# Reading a nanobody interface through its substitutions

The target, a bacterial heavy metal-binding domain-containing protein: MVLTTTNSIEGFRILEYQGIVTGISYGSSYSYNGTKMSFKDMFSTKKYYEAYSLGLASLKEEAFQKLKKNAKALNANAIVGIKIDIETVSNSAVLVVSVTGTAVYVATDK

The starting binder, a nanobody: QVQLVESGGGLVQPGRSLRLSCAASGFIISLAILAWYRQAPGKQRELVASIDSDGDTKYADSVKGRFTISRDNGKNTVYLQMNSLKPEDTAVYYCNVYRPDYWGQGTQVTVSS

This is the structural model for those sequences.
């Protein structure tokens, strides 16, 4: 399956529009893959930001896998116009990653 | 012009194996959802197996564990490995592209003592 932020795929044409699909993931900004930060790591600015970055990357990957699964359920072979939204829940350490796109079926242009 | 050409059918004894091939021309299969269907005399055409562009497969309950669909995008070909063949597998087998809805001419598989 091809995933893209563009509205089209060069060399292919859209035969069917299956509809809008979404993938949503959430998790704590201090938690990554269940990895527990050590007391020493909590005082390291580099390790804190690295753990945060890995946690966000994991949530993005989860959201994209859900997006792809939902598109496959519609017999799509591509997702175009993908947009990613990342938000924090107010007064919490919870991140929400939302990915949205248009599920389509594409074939070669010829 | 798109062509799908099935091959590998024949007459075999129960319990034997056959491998069907479907070679596509005029169409690149790399993103296509591909399928094998079969039609026995006096019956409606039924889905046997399908495979998507990621290699995810679906099978009819009657063939699960015995048949394996696969694809080779480099050879522009889809395969059906048929093991432990039974008389009820006797049918014409058709290769299909989900969209545009392309069909092959079919290959006969006959399982008989």
């Amino acid at each position: 399956m091809v995933l893209t932020t563009t509205n089209s795929i060069e060399g292919f044409r859209i035969l069917e529009y299956q509809g809008i699909v979404t993938g949503i993931s959430y998790g704590s900004s201090y938690s990554y893959n269940g990895t527990k930060m050590s007391f020493k790591d909590m005082f390291s600015t580099k390790k804190y930001y690295e753990a945060y970055s890995l946690g966000l990357a994991s949530l993005k990957e989860e959201a994209f896998q859900k997006l792809k699964k939902n598109a496959k359920a519609l017999n799509a072979n591509a997702i175009v116009g993908i947009k990613i939204d990342i938000e924090t829940v107010s007064n919490s350490a919870v991140l929400v990653v939302s990915v949205t796109g248009t599920a389509v079926y594409v074939a070669t242009d010829k | 012009q798109v062509q799908l050409v099935e091959s590998g059918g024949g007459l075999v004894q129960p319990g034997r194996s056959l491998r069907l091939s479907c070679a596509a021309s005029g169409f690149i299969i790399s993103l296509a959802i591909l399928a094998w269907y079969r039609q026995a005399p006096g019956k409606q055409r039924e889905l046997v197996a399908s495979i998507d562009s990621d290699g995810d497969t679906k099978y009819a309950d009657s063939v699960k564990g015995r048949f394996t669909i696969s694809r080779d995008n480099g050879k522009n070909t889809v395969y059906l490995q048929m093991n432990s063949l039974k008389p009820e597998d006797t049918a014409v087998y058709y290769c299909n592209v989900y969209r545009p809805d392309y069909w092959g001419q079919g290959t006969q598989v006959t399982v008989s003592s």

Residues are numbered sequentially along each chain, without an antibody numbering scheme. All structures and binding effects here are computed, not measured.

The site on the target spans strand residues (V2, F12, L15, E16, N77 and Y105 through T108), the helical lysines K68 and K72, and loop residues (M1, N75, A76 and K110). The binder's CDR1 faces V2, F12, N75, N77, Y105 and T108. Its CDR2 meets M1, K68 and K72, and its CDR3 lies against L15, E16, N75 and Y105.

Each trial modifies the baseline, meaning the best design so far, and is compared with it.

## Trial 1

Do D56->Q and Y98->I together help or hurt?

Prediction: They hurt badly.

In the baseline, CDR2's D56 forms a salt bridge with target K72, and CDR3's Y98 rests against target N75 and Y105. Glutamine removes the charge and isoleucine the aromatic ring. The variant has no reliable pose, and either loss could be responsible.

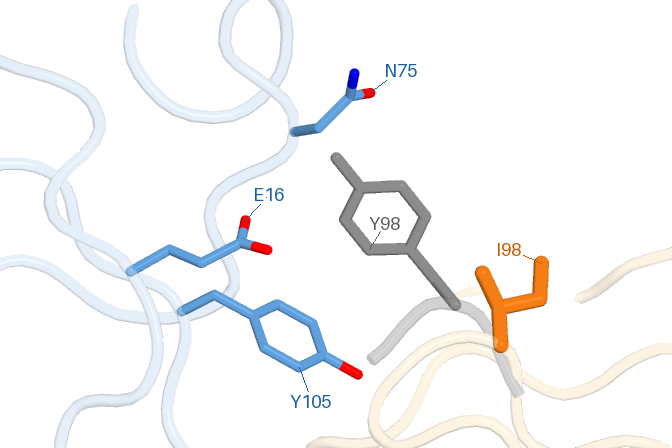
Y98->I near target E16, N75 and Y105, with the old side chain gray, the new one orange and target residues blue. Only one of the repeated predictions is pictured each time, with dashes for its possible hydrogen bonds; the text counts only contacts that most of the models share.

## Trial 2

What consequence does S30->V have for target engagement?

Prediction: Probably stronger engagement.

In CDR1, serine only grazes target F12, whereas valine packs against it. A nonpolar side chain likely suits that aromatic surface better than a small hydroxyl group. V30 joins the baseline.

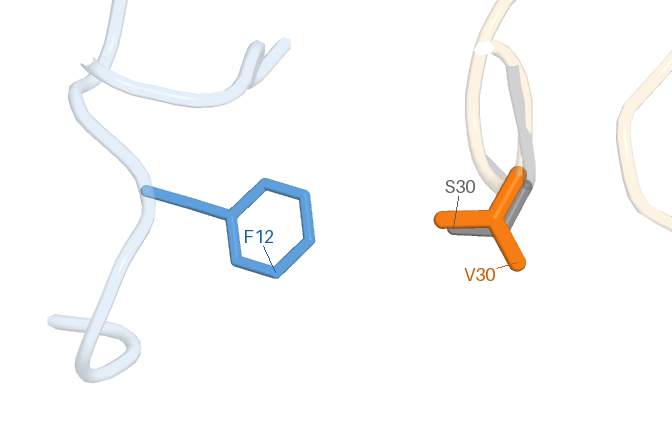
S30->V beside target F12.

## Trial 3

Do D54->G and Y98->W make the association less stable?

Prediction: Yes, much less stable.

CDR2's D54 pairs with target K68 and K72, packs against M1 and K72, and hydrogen-bonds to the M1 backbone. Glycine has no side chain for these jobs, while tryptophan may be too bulky at binder position 98. No dependable pose emerges, and the effects cannot be separated.

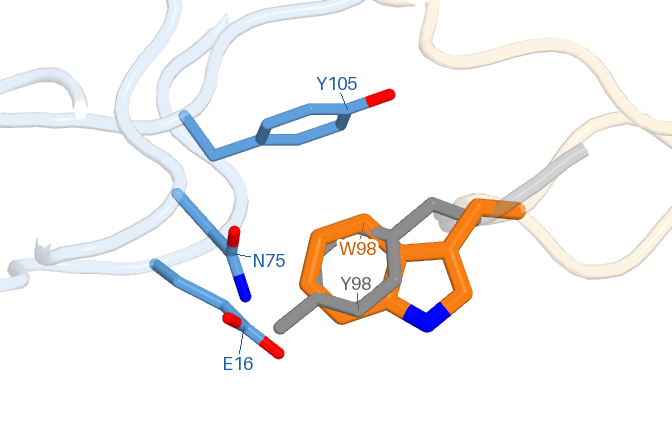
Y98->W near target E16, N75 and Y105.

## Trial 4

How do D56->T and Y98->N affect the thermodynamic favourability of binding?

Prediction: It falls sharply.

Threonine cannot reproduce the salt bridge to target K72, and asparagine offers little of tyrosine's broad surface to target N75 and Y105. The pose is again uncertain. As in trial 1, both positions change together, so neither takes the blame alone.

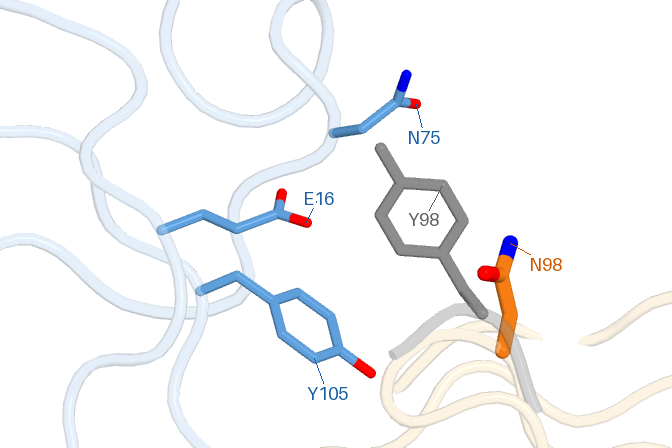
Y98->N near target E16, N75 and Y105.

## Trial 5

What is the net effect of F27->Y and L31->Y?

Prediction: A large net loss in binding.

In CDR1, F27 packs against target A107, but Y27 only brushes A107 and Y105. Y31 retains leucine's contacts with target V2 and F12 and its backbone hydrogen bond to N77. However, the pose shifts and binder D54 loses its salt bridge to target K68, suggesting that the added bulk displaces the binder.

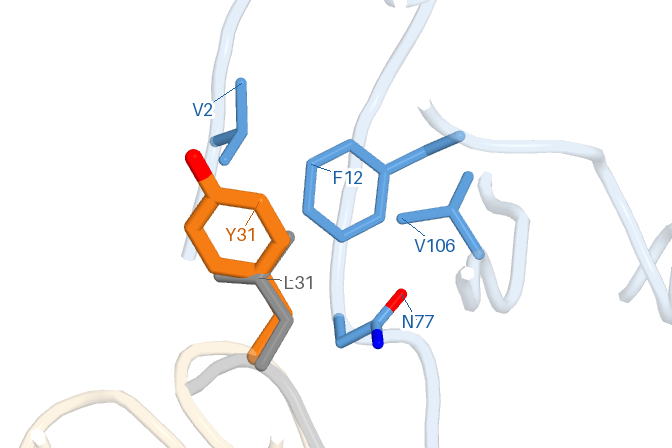
L31->Y among target V2, F12, N77 and V106.

## Trial 6

With F27->R and R99->F, does the binder hold the target more tightly or more loosely?

Prediction: More loosely.

R27 gives up packing on target A107 and brings a positive charge near target K110. In CDR3, F99 lies against target L15, E16 and Y105 but lacks arginine's salt bridge to E16. Binder I28 also leaves target T108. Both substitutions plausibly worsen the charge match.

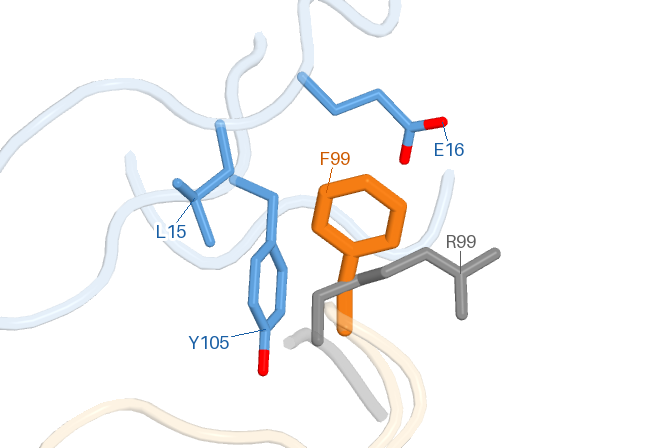
R99->F beside target L15, E16 and Y105.

## Trial 7

Does A32->P help or hurt?

Prediction: It hurts a great deal.

Either residue makes only glancing contact with target N77 and Y105, and binder R99 even gains a backbone hydrogen bond to Y105. The contacts do not explain the loss. Proline may strain this stretch of CDR1, whose neighbouring residues bond to the target through their backbone.

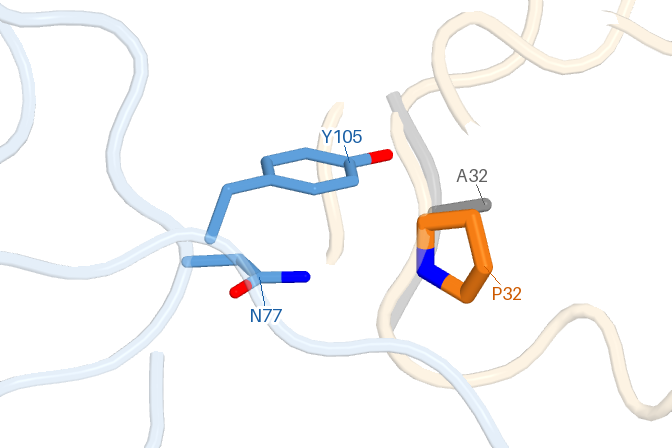
A32->P near target N77 and Y105.

## Trial 8

What should Y98->M do to target engagement?

Prediction: Probably much weaker engagement.

Methionine finds no lasting contact where tyrosine packs against target N75 and Y105. Binder I33 also loses target N75, and a new backbone hydrogen bond from binder R99 to target Y105 does not compensate. This lone substitution shows that position 98 matters, likely because a rigid ring fits where a flexible chain cannot settle.

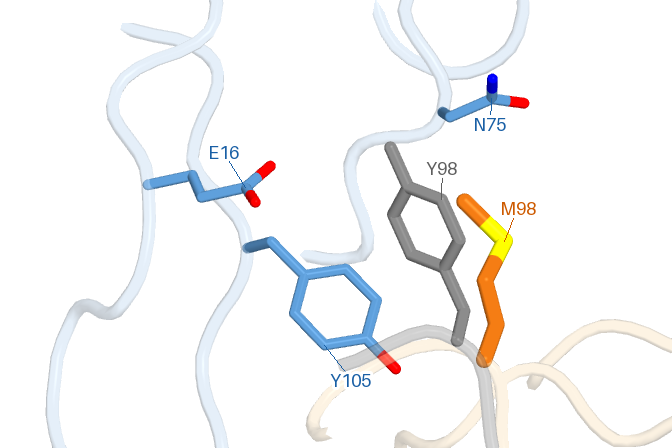
Y98->M near target E16, N75 and Y105.

## Trial 9

Do V30->W and I33->F destabilize the association?

Prediction: No, it becomes more stable.

W30 extends the packing on target F12 to V2. F33 keeps isoleucine's contacts with target N75 and Y105, including the backbone hydrogen bond to Y105, and adds N77. The broader CDR1 coverage apparently outweighs lost packing between binder D54 and target K72, and between binder Y98 and target N75. The credit belongs to the pair, and both enter the baseline.

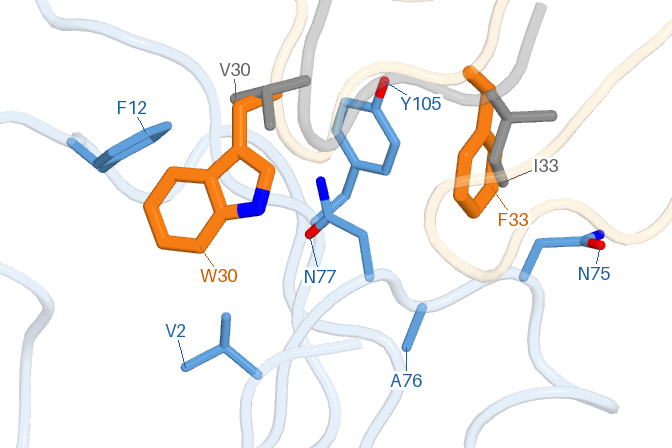
V30->W and I33->F against target V2, F12, N75, A76, N77 and Y105.

## Trial 10

How does the favourability of binding respond to W30->M and D56->E?

Prediction: It is essentially unaffected.

M30 still covers target F12, though it loses V2, and E56 preserves the salt bridge to target K72. Keeping nonpolar character at 30 and negative charge at 56 may suffice, although opposing effects could cancel. The baseline keeps W30 and D56.

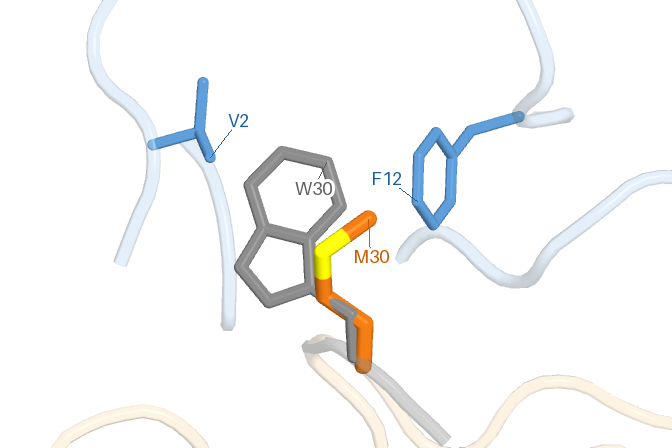
W30->M beside target V2 and F12.

## Trial 11

What is the net result of Y98->F and P100->V?

Prediction: A net loss in binding.

In the current baseline, Y98 packs against target Y105 and hydrogen-bonds to target E16. Phenylalanine keeps the packing but, lacking the hydroxyl, loses the bond. Further along CDR3, valine fails to maintain proline's contact with target L15. Either change could account for the decline.

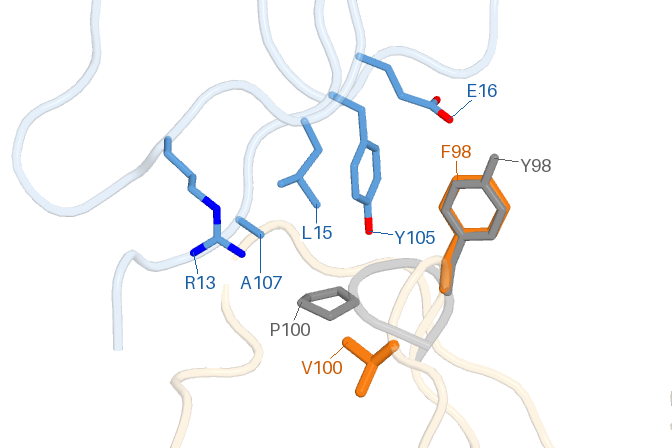
Y98->F and P100->V near target R13, L15, E16, Y105 and A107.

## Trial 12

Does the L31->Y variant bind more tightly or more loosely than the baseline?

Prediction: More loosely.

As in trial 5, tyrosine preserves leucine's contacts with target V2, F12 and N77. This time binder W30 loses its hold on target V2. With the substitution now isolated, the likely reading is that tyrosine crowds a hydrophobic patch that leucine already fills well.

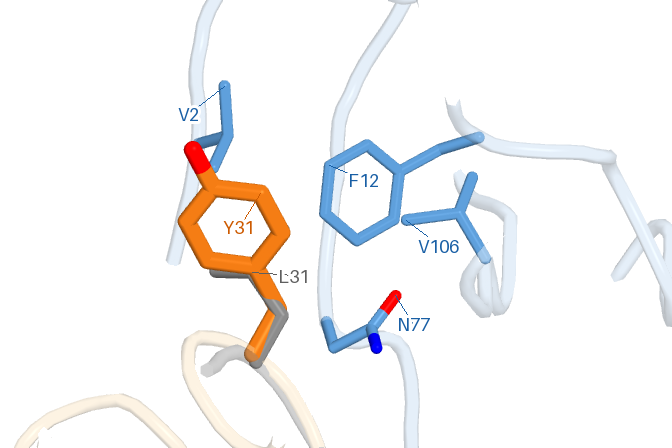
L31->Y among target V2, F12, N77 and V106.

## Trial 13

Do F33->W and D52->A help or hurt?

Prediction: They hurt severely.

W33 keeps target N75 and Y105 but loses N77. In CDR2, alanine abandons D52's salt bridge to target K72, and binder D54 loses its hydrogen bond to the backbone of target M1. A loosened CDR2 is a plausible cause, though the larger ring may contribute.

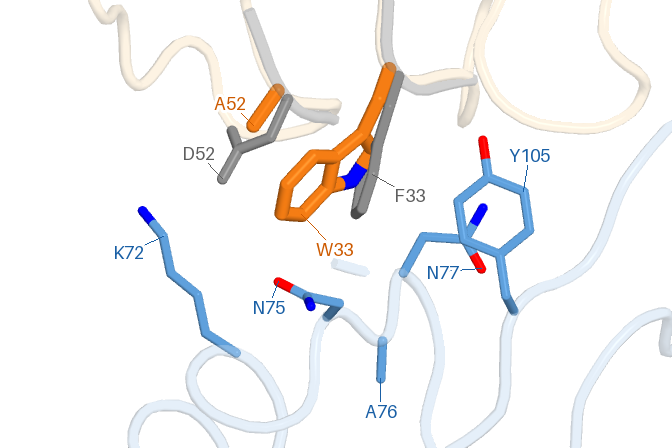
F33->W and D52->A near target K72, N75, A76, N77 and Y105.

## Trial 14

What follows for target engagement from D54->L?

Prediction: Probably weaker engagement.

Leucine packs against target M1 and K72, but cannot make aspartate's salt bridges to K68 and K72 or its hydrogen bond to the M1 backbone. Nonpolar contact seems a poor exchange for a carboxylate beside these lysines, which also fits the result with glycine in trial 3.

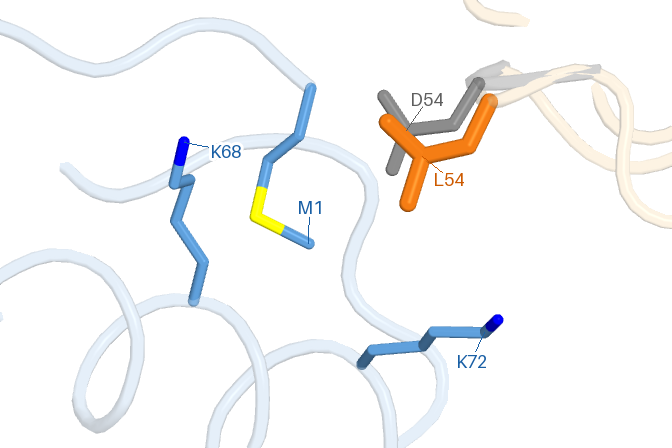
D54->L beside target M1, K68 and K72.

## Trial 15

Do I28->M and S53->R make the association less stable?

Prediction: Yes, far less stable.

In the baseline, CDR1's I28 rests on target T108, and CDR2's S53 hydrogen-bonds to the backbone of target M1. Arginine may be too large for serine's place, and methionine may fit less snugly than isoleucine. Without a trustworthy pose, both explanations remain tentative.

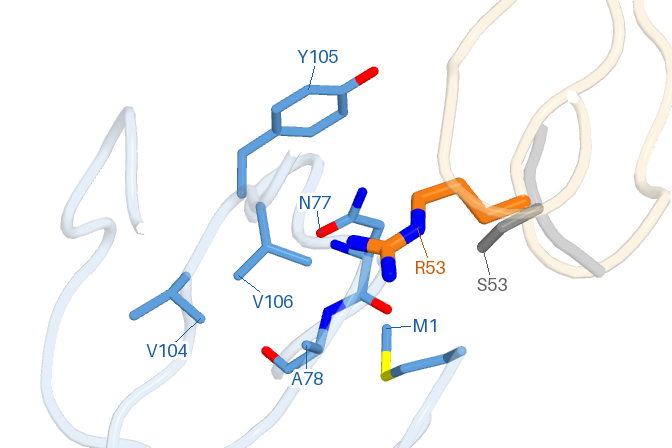
S53->R, with the variant laid onto the baseline's pose, near target M1, N77, A78, V104, Y105 and V106.

## Trial 16

How do G26->M and Y98->M affect the favourability of binding?

Prediction: It goes down.

CDR1's G26 skims target K110, while M26 makes no persistent contact. M98 forfeits tyrosine's hydrogen bond to target E16 and its packing on Y105. Binder R99 again gains a backbone hydrogen bond to target Y105. Trial 8 makes Y98->M the likelier cause of the loss.

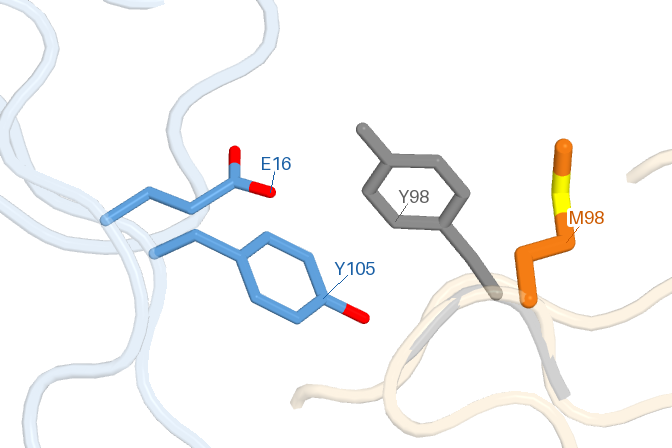
Y98->M near target E16 and Y105.

## Trial 17

What is the net effect of D52->P and Y98->S?

Prediction: A large net loss in binding.

Proline removes the charge facing target K72 and constrains the CDR2 backbone. Serine retains a hydroxyl but is probably too short to reach target E16, and has no ring to lay against target Y105. No convincing pose is found, leaving each substitution's share unknown.

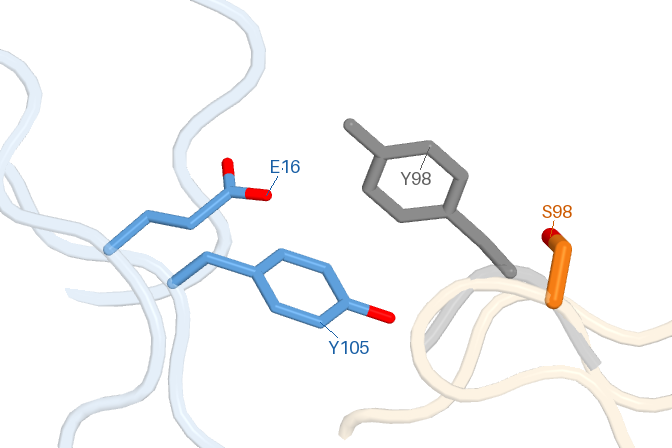
Y98->S near target E16 and Y105.

## Trial 18

Do F33->Y and D52->G give tighter or looser binding?

Prediction: Much looser.

Y33 gains a hydrogen bond to the backbone of target A76 and keeps N75 and Y105, but loses packing on N77. G52 drops the salt bridge to target K72, although binder D54 now packs against that lysine. Every D52 replacement accompanies a large loss, which suggests its charge matters, but none is tested alone.

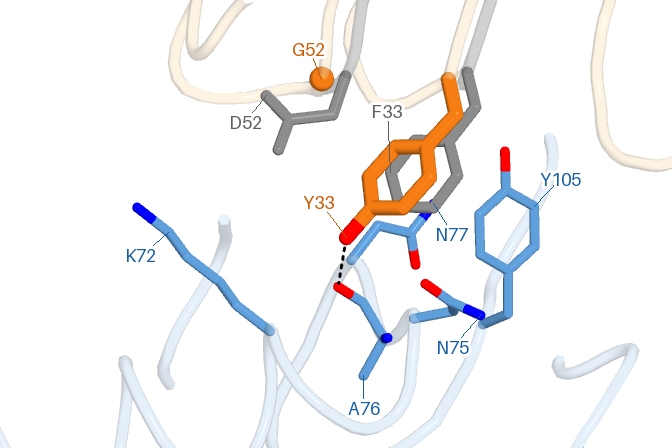
F33->Y and D52->G near target K72, N75, A76, N77 and Y105.

## What this target wants from a binder

The best design comes from trial 9 and differs from the start by S30->W and I33->F: QVQLVESGGGLVQPGRSLRLSCAASGFIIWLAFLAWYRQAPGKQRELVASIDSDGDTKYADSVKGRFTISRDNGKNTVYLQMNSLKPEDTAVYYCNVYRPDYWGQGTQVTVSS

It is predicted to bind better than the starting nanobody, and its modelled interface carries moderate confidence.

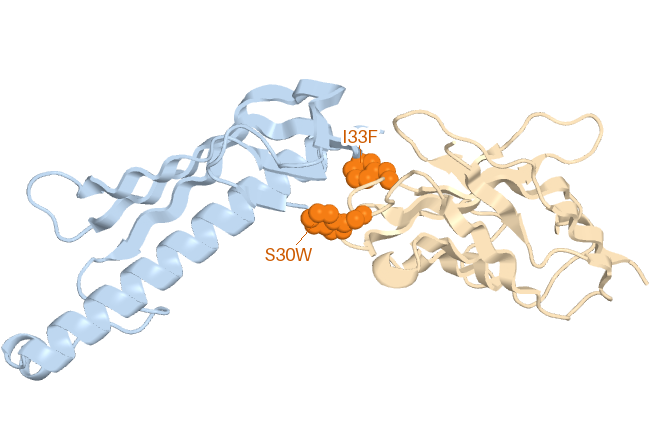
The whole final complex, with the target pale blue, the binder pale orange and side chains that differ from the start as orange spheres.

In CDR1, the predictions favor nonpolar coverage of target V2 and F12, with leucine at binder position 31 and a hydrophobic residue at 30, where tryptophan and perhaps methionine serve. The best design also places F33 against target N75, N77 and Y105, and I28 against T108.

In CDR2, they favor negative charge facing target K68 and K72. The evidence is most direct for binder D54 and suggestive for D52, while position 56 appears to accept aspartate or glutamate. Small, polar S53 bonds to the backbone of target M1.

In CDR3, they favor tyrosine at 98, with its ring on target Y105 and its hydroxyl toward E16. No variant replacing it matches its baseline. Binder R99 supplies a positive partner for target E16, and P100 covers target L15.

The predictions argue against tyrosine at binder position 31, proline at 32, neutralizing the CDR2 acids and replacing Y98. On evidence from paired substitutions only, they also discourage arginine at 53 and a positive charge at 27, next to target K110.